Interviewer: How does a nanobody grip a patch of acidic side chains and exposed loop backbone, groups that water already serves well? Our target is a TIGR01244 family phosphatase from Alphaproteobacteria.

Target sequence: MSADTARLPAALRQVANGIFVSGQVLPEHVAALAEAGYTTIICNRPDHEAPGQPTAAEIEAEAGKQGIAFYFVPVGQAGITRDMVDTMQKALSEADGLVLAYCRSGARSAHMCTFARP

Starting nanobody: QVQLVESGGALVQPGGSLRLSCAASGFTSSIRFWRWYRQAPGKEREWVAYINVRRGRTSYEDSVKGRFTISRDDARNTVYLQMNSLKPEDTAVYYCAKFDAVNDYELKRSWGQGTQVTVSS

Co-folded model of the target and the binder:
């Protein structure tokens, strides 16, 4: 395999048809996601959880350079609300290609995808 | 098998206009969206414009907003890029990309061969 496989987010895995989750997305991953057919990135990670963490705004800016729709639906210690689920459902229903939802490890994103599934 | 043929690239003066076309031939399944990319000499390929098939939603890279318009003709499996107010920095080989659904969780990307746009006085 080429070194280009390291250009994708860690722990990338499928959780439903066309819906993937991963650990933290870095700015340099976004172009490769676009090439793979992703049209939507959902950030489930609140800003400032760890030193050196790219902000949602930084990833949103990179997604904009690729024409990828970006949704910021942070899941913090207060848990999951109906508004968050509604936003996730909108993001999933509007996607024309692959969807990636990310947080620190992908676990919160996987839970959100479960709640948002029709 | 699907073939994409771009056309419309040319040499044009600054301030001029061009319309690029990209037509898919052969059998194609459910097209989900189209993108245009460009690659200037010595640079990486960069995204330019996007259009989805279902809703016709469009988006553009910042440097081309207001000057370029993407459109499509679904009956002919063709996507277009209208480029107005061209600048020397728009000089590049322009590529279309078509993304088809293979199944519920897999897309297939097809590239065209590219068409050269040169903006020079």
């Amino acid at each position: 395999m080429s070194a280009d496989t390291a250009r994708l987010p860690a722990a990338l895995r499928q959780v439903a048809n066309g819906i993937f989750v991963s650990g933290q997305v870095l700015p340099e991953h976004v172009a490769a996601l676009a090439e793979a057919g992703y049209t939507t990135i959902i950030c489930n990670r609140p800003d400032h959880e760890a030193p050196g963490q790219p902000t949602a705004a930084e990833i949103e800016a990179e997604a904009g350079k690729q024409g990828i729709a970006f949704y910021f639906v942070p899941v913090g210690q207060a848990g999951i609300t109906r508004d968050m689920v509604d936003t996730m459902q909108k993001a999933l229903s509007e996607a024309d290609g692959l969807v990636l939802a990310y947080c620190r490890s992908g676990a919160r994103s996987a839970h959100m995808c479960t709640f948002a599934r029709p | 098998q699907v073939q994409l043929v771009e056309s419309g690239g040319a040499l044009v003066q600054p301030g001029g206009s061009l319309r690029l076309s990209c037509a898919a031939s052969g059998f194609t399944s459910s097209i989900r969206f189209w993108r245009w990319y460009r690659q200037a000499p010595g640079k990486e390929r960069e995204w330019v414009a996007y259009i989805n098939v279902r809703r016709g939603r469009t988006s553009y890279e910042d440097s081309v907003k207001g000057r370029f318009t993407i459109s499509r003709d679904d009956a002919r499996n063709t996507v277009y890029l209208q480029m107005n107010s061209l600048k020397p920095e728009d000089t590049a080989v322009y590529y279309c990309a078509k993304f088809d659904a293979v199944n519920d969780y897999e897309l297939k990307r097809s590239w065209g061969q590219g068409t050269q746009v040169t903006v020079s006085s």

Designer: It has to replace that water with well-fitted contacts. The structures and binding effects here are all model predictions, and experiments might show otherwise. Numbering runs sequentially along each chain, with no antibody scheme.

Interviewer: Binder Arg32 grazes target Asp96, and binder Tyr105, in CDR3, rests on target Gln14 and Asn17. Is R32N+Y105T likely to make the binder stickier?

Designer: No, predicted binding is about unchanged, so the start remains the running best. Asn32 has no steady contact, and Thr105 meets target Gln14 and Phe20. At target Asp96, a new salt bridge from binder Arg55 may offset a lost hydrogen bond from binder Asn52.

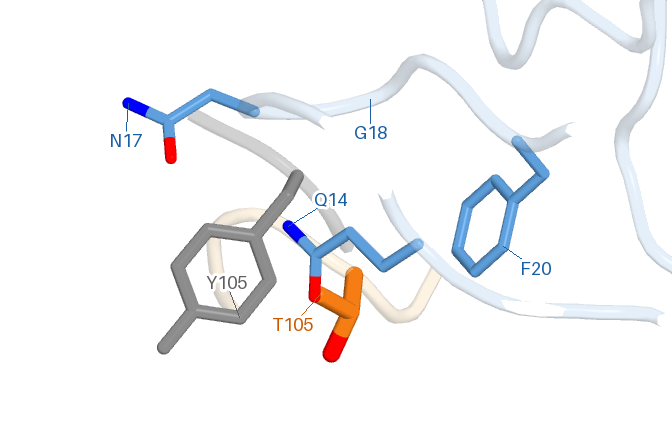
Y105T, with the old side chain gray, the new one orange, and target Gln14, Asn17 and Phe20 blue. Only one of the repeated predictions is pictured each time, with dashes for its possible hydrogen bonds; the text counts only contacts that most of the models share.

Interviewer: Binder Phe33, in CDR1, lies against target Gly37, Thr39 and Asp96. Is F33P worse at binding?

Designer: Yes, it's predicted to be worse, with no reliable placement. Proline probably cannot cover the surface that the aromatic ring does.

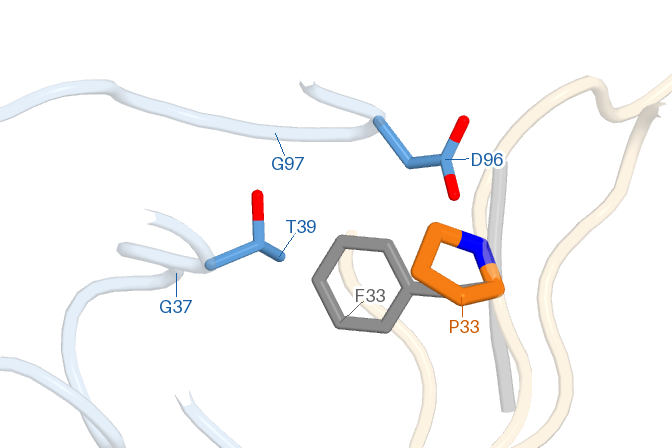
F33P laid onto the earlier pose, near target Gly37, Thr39 and Asp96.

Interviewer: Y105S removes the binder's ring from target Gln14 and Asn17. Is binding gained or reduced?

Designer: Predicted binding gains greatly, and this becomes the running best. Ser105 hydrogen-bonds to target Gln14 and the Gly18 backbone, and touches Phe20. Its small size probably lets the hydroxyl settle where bulkier side chains cannot.

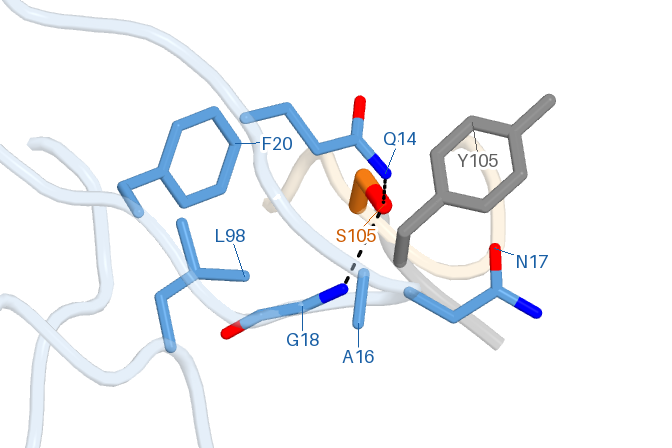
Y105S near target Gln14, Gly18 and Phe20.

Interviewer: Binder Arg57, in CDR2, bonds to target Glu94's backbone and forms a salt bridge with Asp96. Does R57S make the association less stable?

Designer: Yes, less stable in the model. Ser57 only brushes target Asp96, presumably lacking the reach and charge this acidic loop favors.

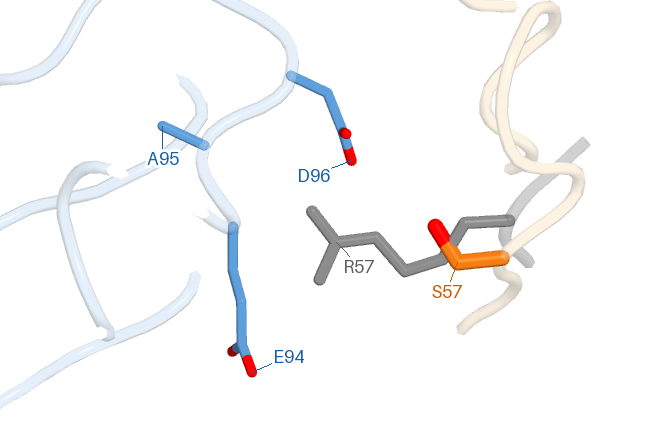
R57S near target Glu94 and Asp96.

Interviewer: Binder Phe33 touches target Gly37 and Thr39, while binder Asp104 touches target Asn17. Will the target be bound less tightly after F33Y+D104N?

Designer: Yes, far less tightly, by prediction. No dependable pose emerges, so neither edit can be singled out.

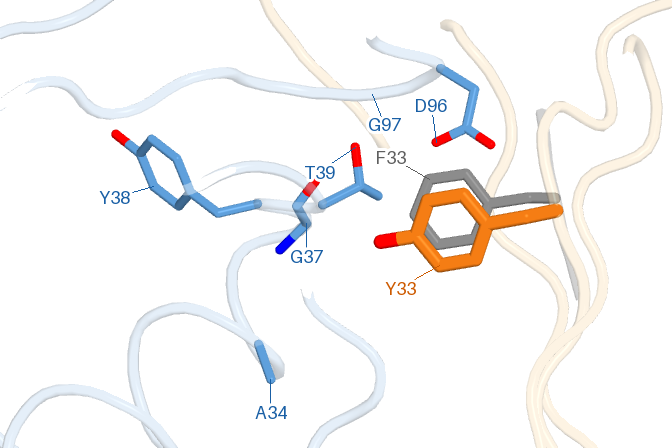
F33Y near target Gly37 and Thr39.

Interviewer: On this running best, is F33P, removing the ring from target Gly37 and Thr39, likely to make the binder stickier?

Designer: No, it's predicted to be far less sticky, with no clear docking. Besides losing packing, proline may distort CDR1.

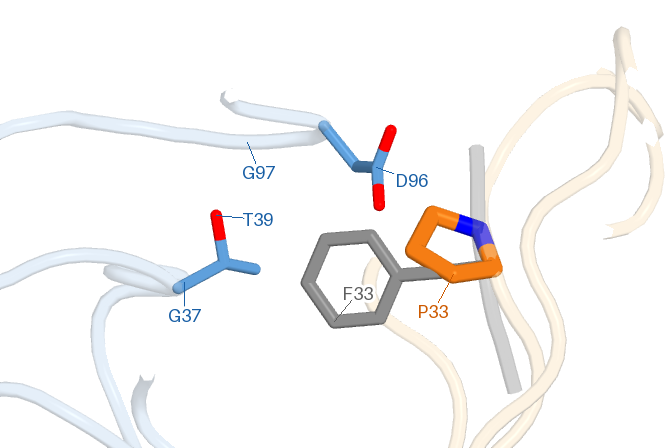
F33P laid onto the earlier pose, near target Gly37 and Thr39.

Interviewer: Binder Arg35 hydrogen-bonds to the target backbone at Ala34 and Tyr38. Is the R35Y mutant worse at binding?

Designer: Yes, far worse in the model, and its placement is uncertain. Tyrosine probably cannot mimic arginine's fan of hydrogen-bond donors at this helix end.

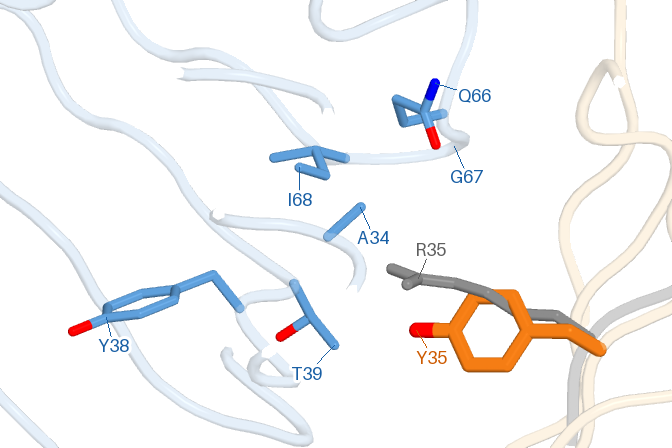
R35Y laid onto the earlier pose, near target Ala34 and Tyr38.

Interviewer: Binder Phe99, in CDR3, sits on target Gly37. Is binding gained or reduced with F99W?

Designer: Gained, by prediction, and the edit is kept. Trp99 still covers target Gly37, and also touches Glu35 and bonds to its backbone. The indole NH, a donor that phenylalanine lacks, likely helps.

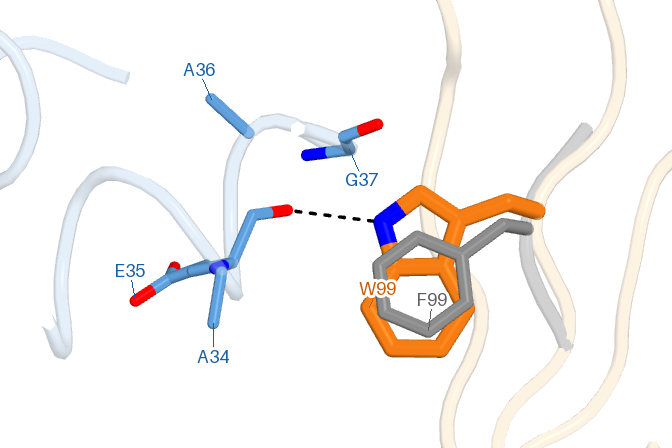
F99W near target Glu35 and Gly37.

Interviewer: R57T+W99V replaces that tryptophan and the arginine paired with target Glu94 and Asp96. Is the association less stable?

Designer: Yes, computed stability falls sharply, and no trustworthy pose remains. Lost charge and lost aromatic surface could both contribute.

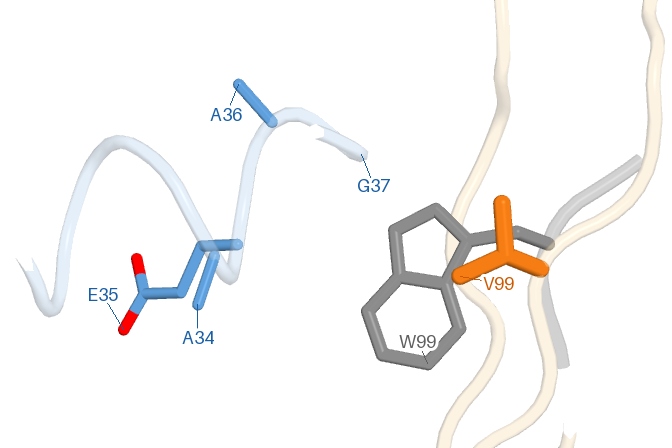
W99V near target Glu35 and Gly37.

Interviewer: Binder Leu107 nestles against target Gly37 and Leu98. Will the target be held less tightly after L107V?

Designer: Yes, less tightly in the model. Val107 keeps target Leu98 but loses Gly37, apparently too short to span both.

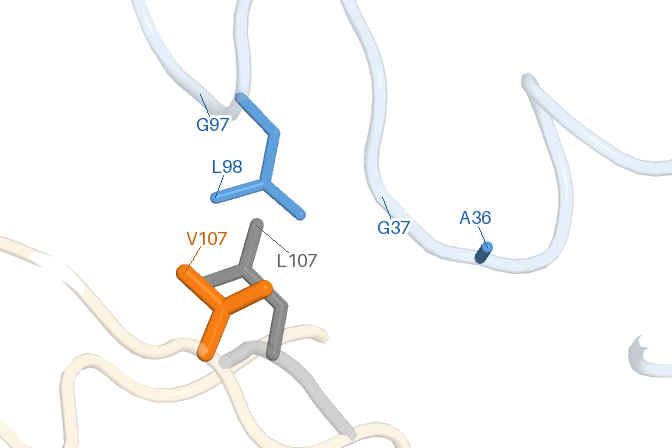
L107V near target Gly37 and Leu98.

Interviewer: Is W99Q, replacing the binder's ring over target Glu35 and Gly37, likely to make it stickier?

Designer: No, it's expected to be far less sticky, with no reliable pose. Glutamine can donate hydrogen bonds too, so the rigid, broad ring probably matters.

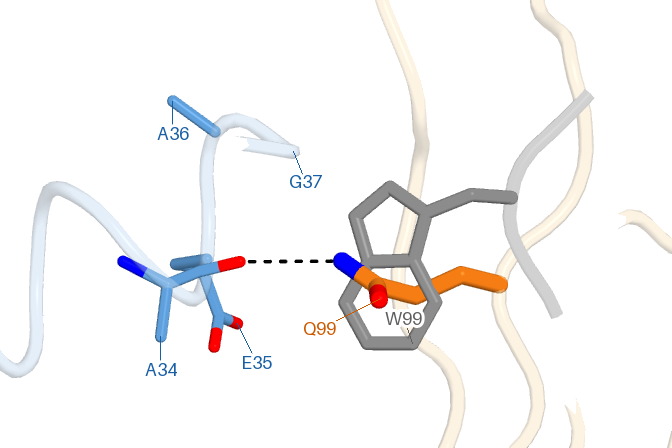
W99Q near target Glu35 and Gly37.

Interviewer: Binder Tyr50 hydrogen-bonds to target Asp96, and binder Leu107 meets target Gly37 and Leu98. Is Y50R+L107F worse than the running best?

Designer: No, they're predicted to be comparable, and neither edit is kept. Arg50 forms a salt bridge with target Asp96 and bonds to Gly67's backbone, while Phe107 adds target Gly97. Why these extra contacts bring no gain is unclear.

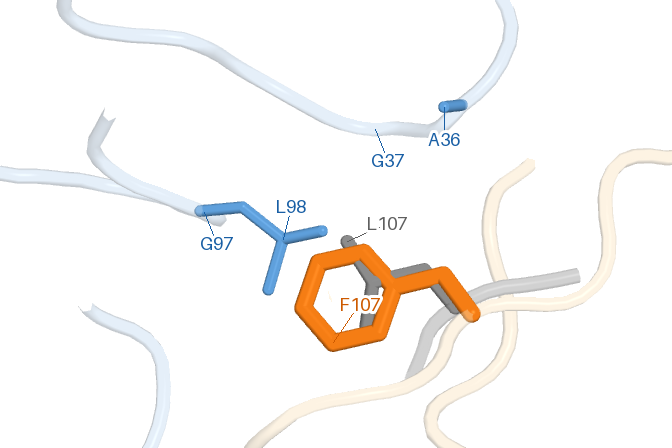
L107F near target Gly37, Gly97 and Leu98.

Interviewer: N52S+L107Y changes the same leucine and a binder asparagine bonded to target Asp96. Is binding gained or reduced?

Designer: Gained in the model, making this the running best. Ser52 keeps the bond, and Tyr107 adds target Gly97. Binder Arg35 and Arg55 gain bonds to the target backbone at Gln66 and Ser93, respectively. The whole face may seat better, though neither edit can take sole credit.

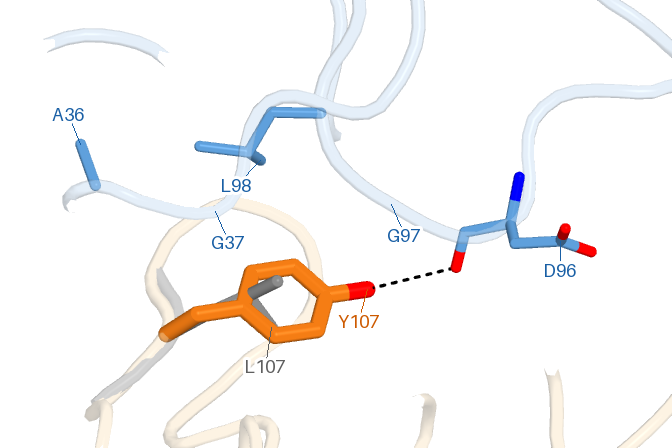
L107Y near target Gly37, Gly97 and Leu98.

Interviewer: F33Y alone adds a hydroxyl to the ring on target Gly37 and Thr39. Does it destabilize the association?

Designer: Yes, predicted stability drops. Tyr33 bonds to target Gly37's backbone, but binder Arg35 loses its bonds to target Ala34 and Tyr38, and binder Trp99 leaves Gly37. The hydroxyl seems to crowd its neighbors.

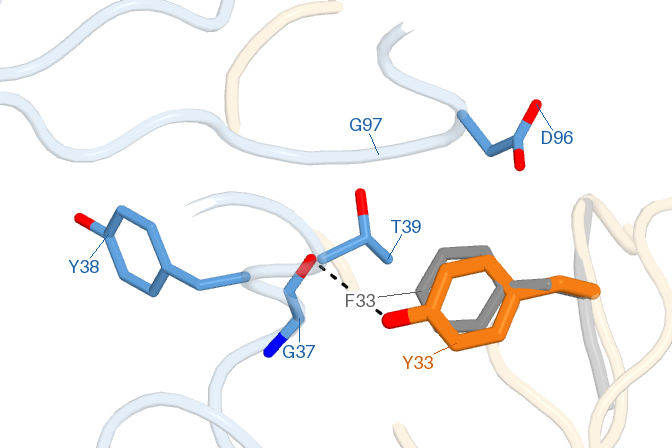
F33Y near target Gly37, Tyr38 and Thr39.

Interviewer: Binder Ser52 hydrogen-bonds to target Asp96. Will the target be bound less tightly after S52R?

Designer: Yes, less tightly, as modelled. Arg52 makes a salt bridge there, but binder Arg55 loses target Ser93 and Glu94, and binder Arg35 loses target Tyr38. Another bulky cation probably disturbs the existing network.

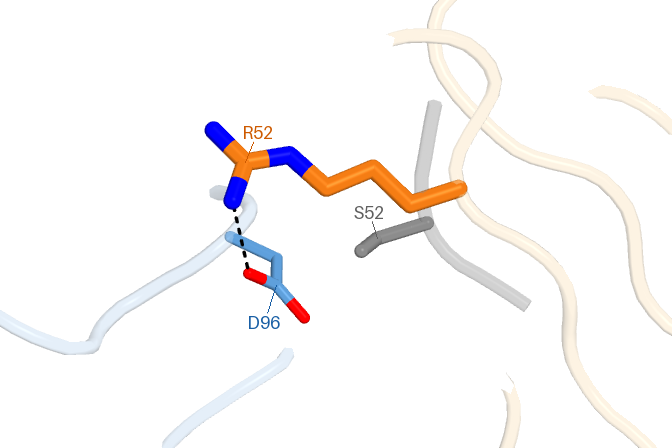
S52R near target Asp96.

Interviewer: Binder Arg35 holds the target backbone at Ala34, Tyr38 and Gln66. Binder Arg55 holds it at Ser93 and Ala95, and pairs with Asp96. Is R35H+R55Q likely to be stickier?

Designer: No, far less sticky by prediction, with no credible pose. The shorter, largely neutral replacements probably sacrifice reach and charge, though their effects can't be separated.

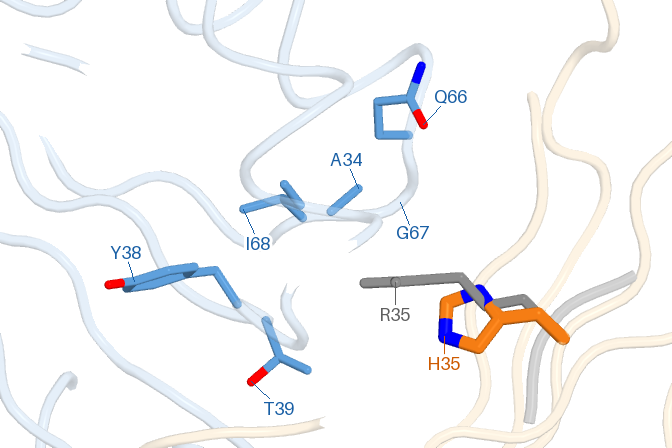
R35H laid onto the earlier pose, near target Ala34, Tyr38 and Gln66.

Interviewer: Binder Asp104 touches target Asn17 and bonds backbone to backbone with Gly18. Is the D104G mutant worse at binding?

Designer: No, computed binding is comparable, and Asp104 stays. Glycine retains the backbone bond, and binder Ser105 gains a bond to target Asn17, suggesting the acidic side chain is dispensable.

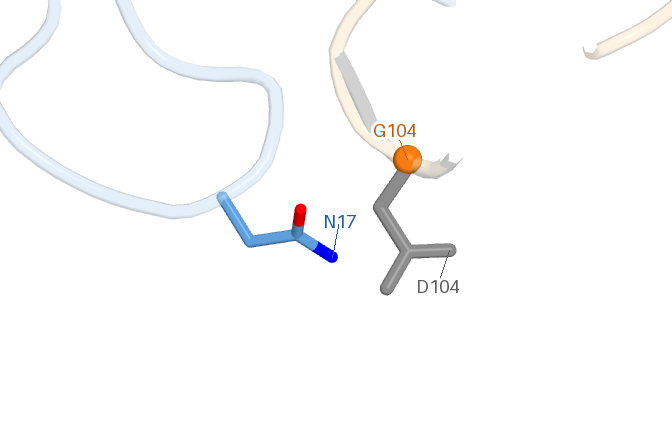
D104G near target Asn17.

Interviewer: Binder Trp99 now bonds to the target backbone at Ala34 and Glu35, and binder Ser105 to target Gln14 and Gly18. Is binding gained or reduced with W99F+S105G?

Designer: Reduced, in the prediction. Phe99 rests on target Glu35 and Gly37, while Gly105 only skims target Gln14, Phe20 and Leu98. Lost hydrogen bonds at either position could explain it.

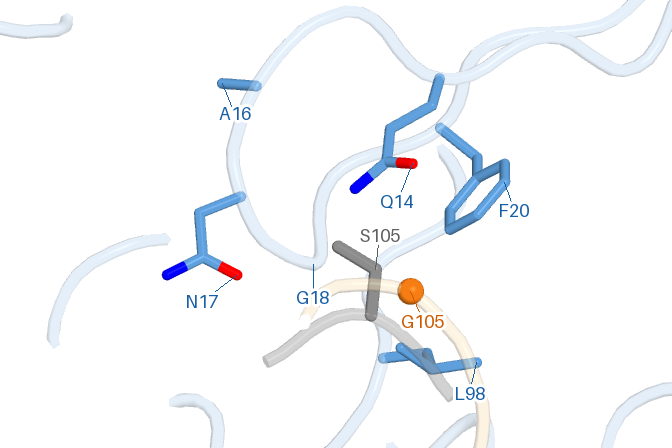
S105G near target Gln14, Gly18 and Phe20.

Interviewer: Which design ranks highest overall?

Designer: The one carrying N52S+F99W+Y105S+L107Y, predicted to bind far better than the start, with a confidently modelled interface.

Its sequence: QVQLVESGGALVQPGGSLRLSCAASGFTSSIRFWRWYRQAPGKEREWVAYISVRRGRTSYEDSVKGRFTISRDDARNTVYLQMNSLKPEDTAVYYCAKWDAVNDSEYKRSWGQGTQVTVSS

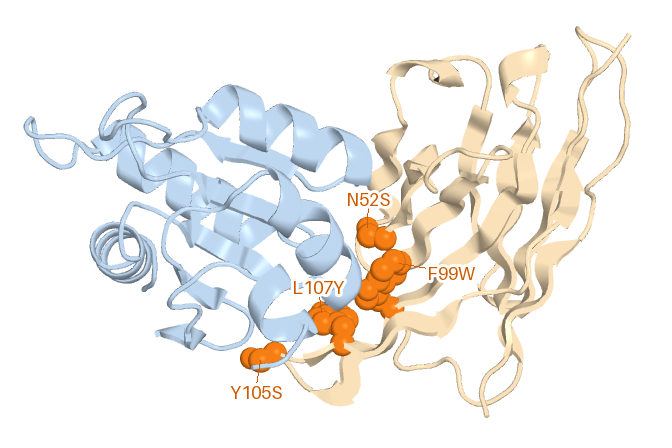
The final complex, target pale blue and binder pale orange, with side chains that differ from the start as orange spheres.

Interviewer: What does this target want from a binder?

Designer: Around target Gly37, where no side chain shields the backbone, the predictions favor flat rings and well-placed donors: binder Phe33 and Tyr107 for packing, Trp99 for packing and hydrogen bonding, and Arg35 for the backbone carbonyls. At target Glu94 and Asp96, they favor binder Arg55 and Arg57, supported by the hydroxyls of Tyr50 and Ser52, although Ser52 and Tyr107 are favored only as a pair. Beside target Gln14, they favor a small hydroxyl side chain, binder Ser105.

They disfavor proline or tyrosine at binder position 33, replacing Arg35, shortening 57, 99 or 107, and arginine at 52. A new hydrogen bond or salt bridge appears to be a poor trade when it displaces its neighbors' contacts.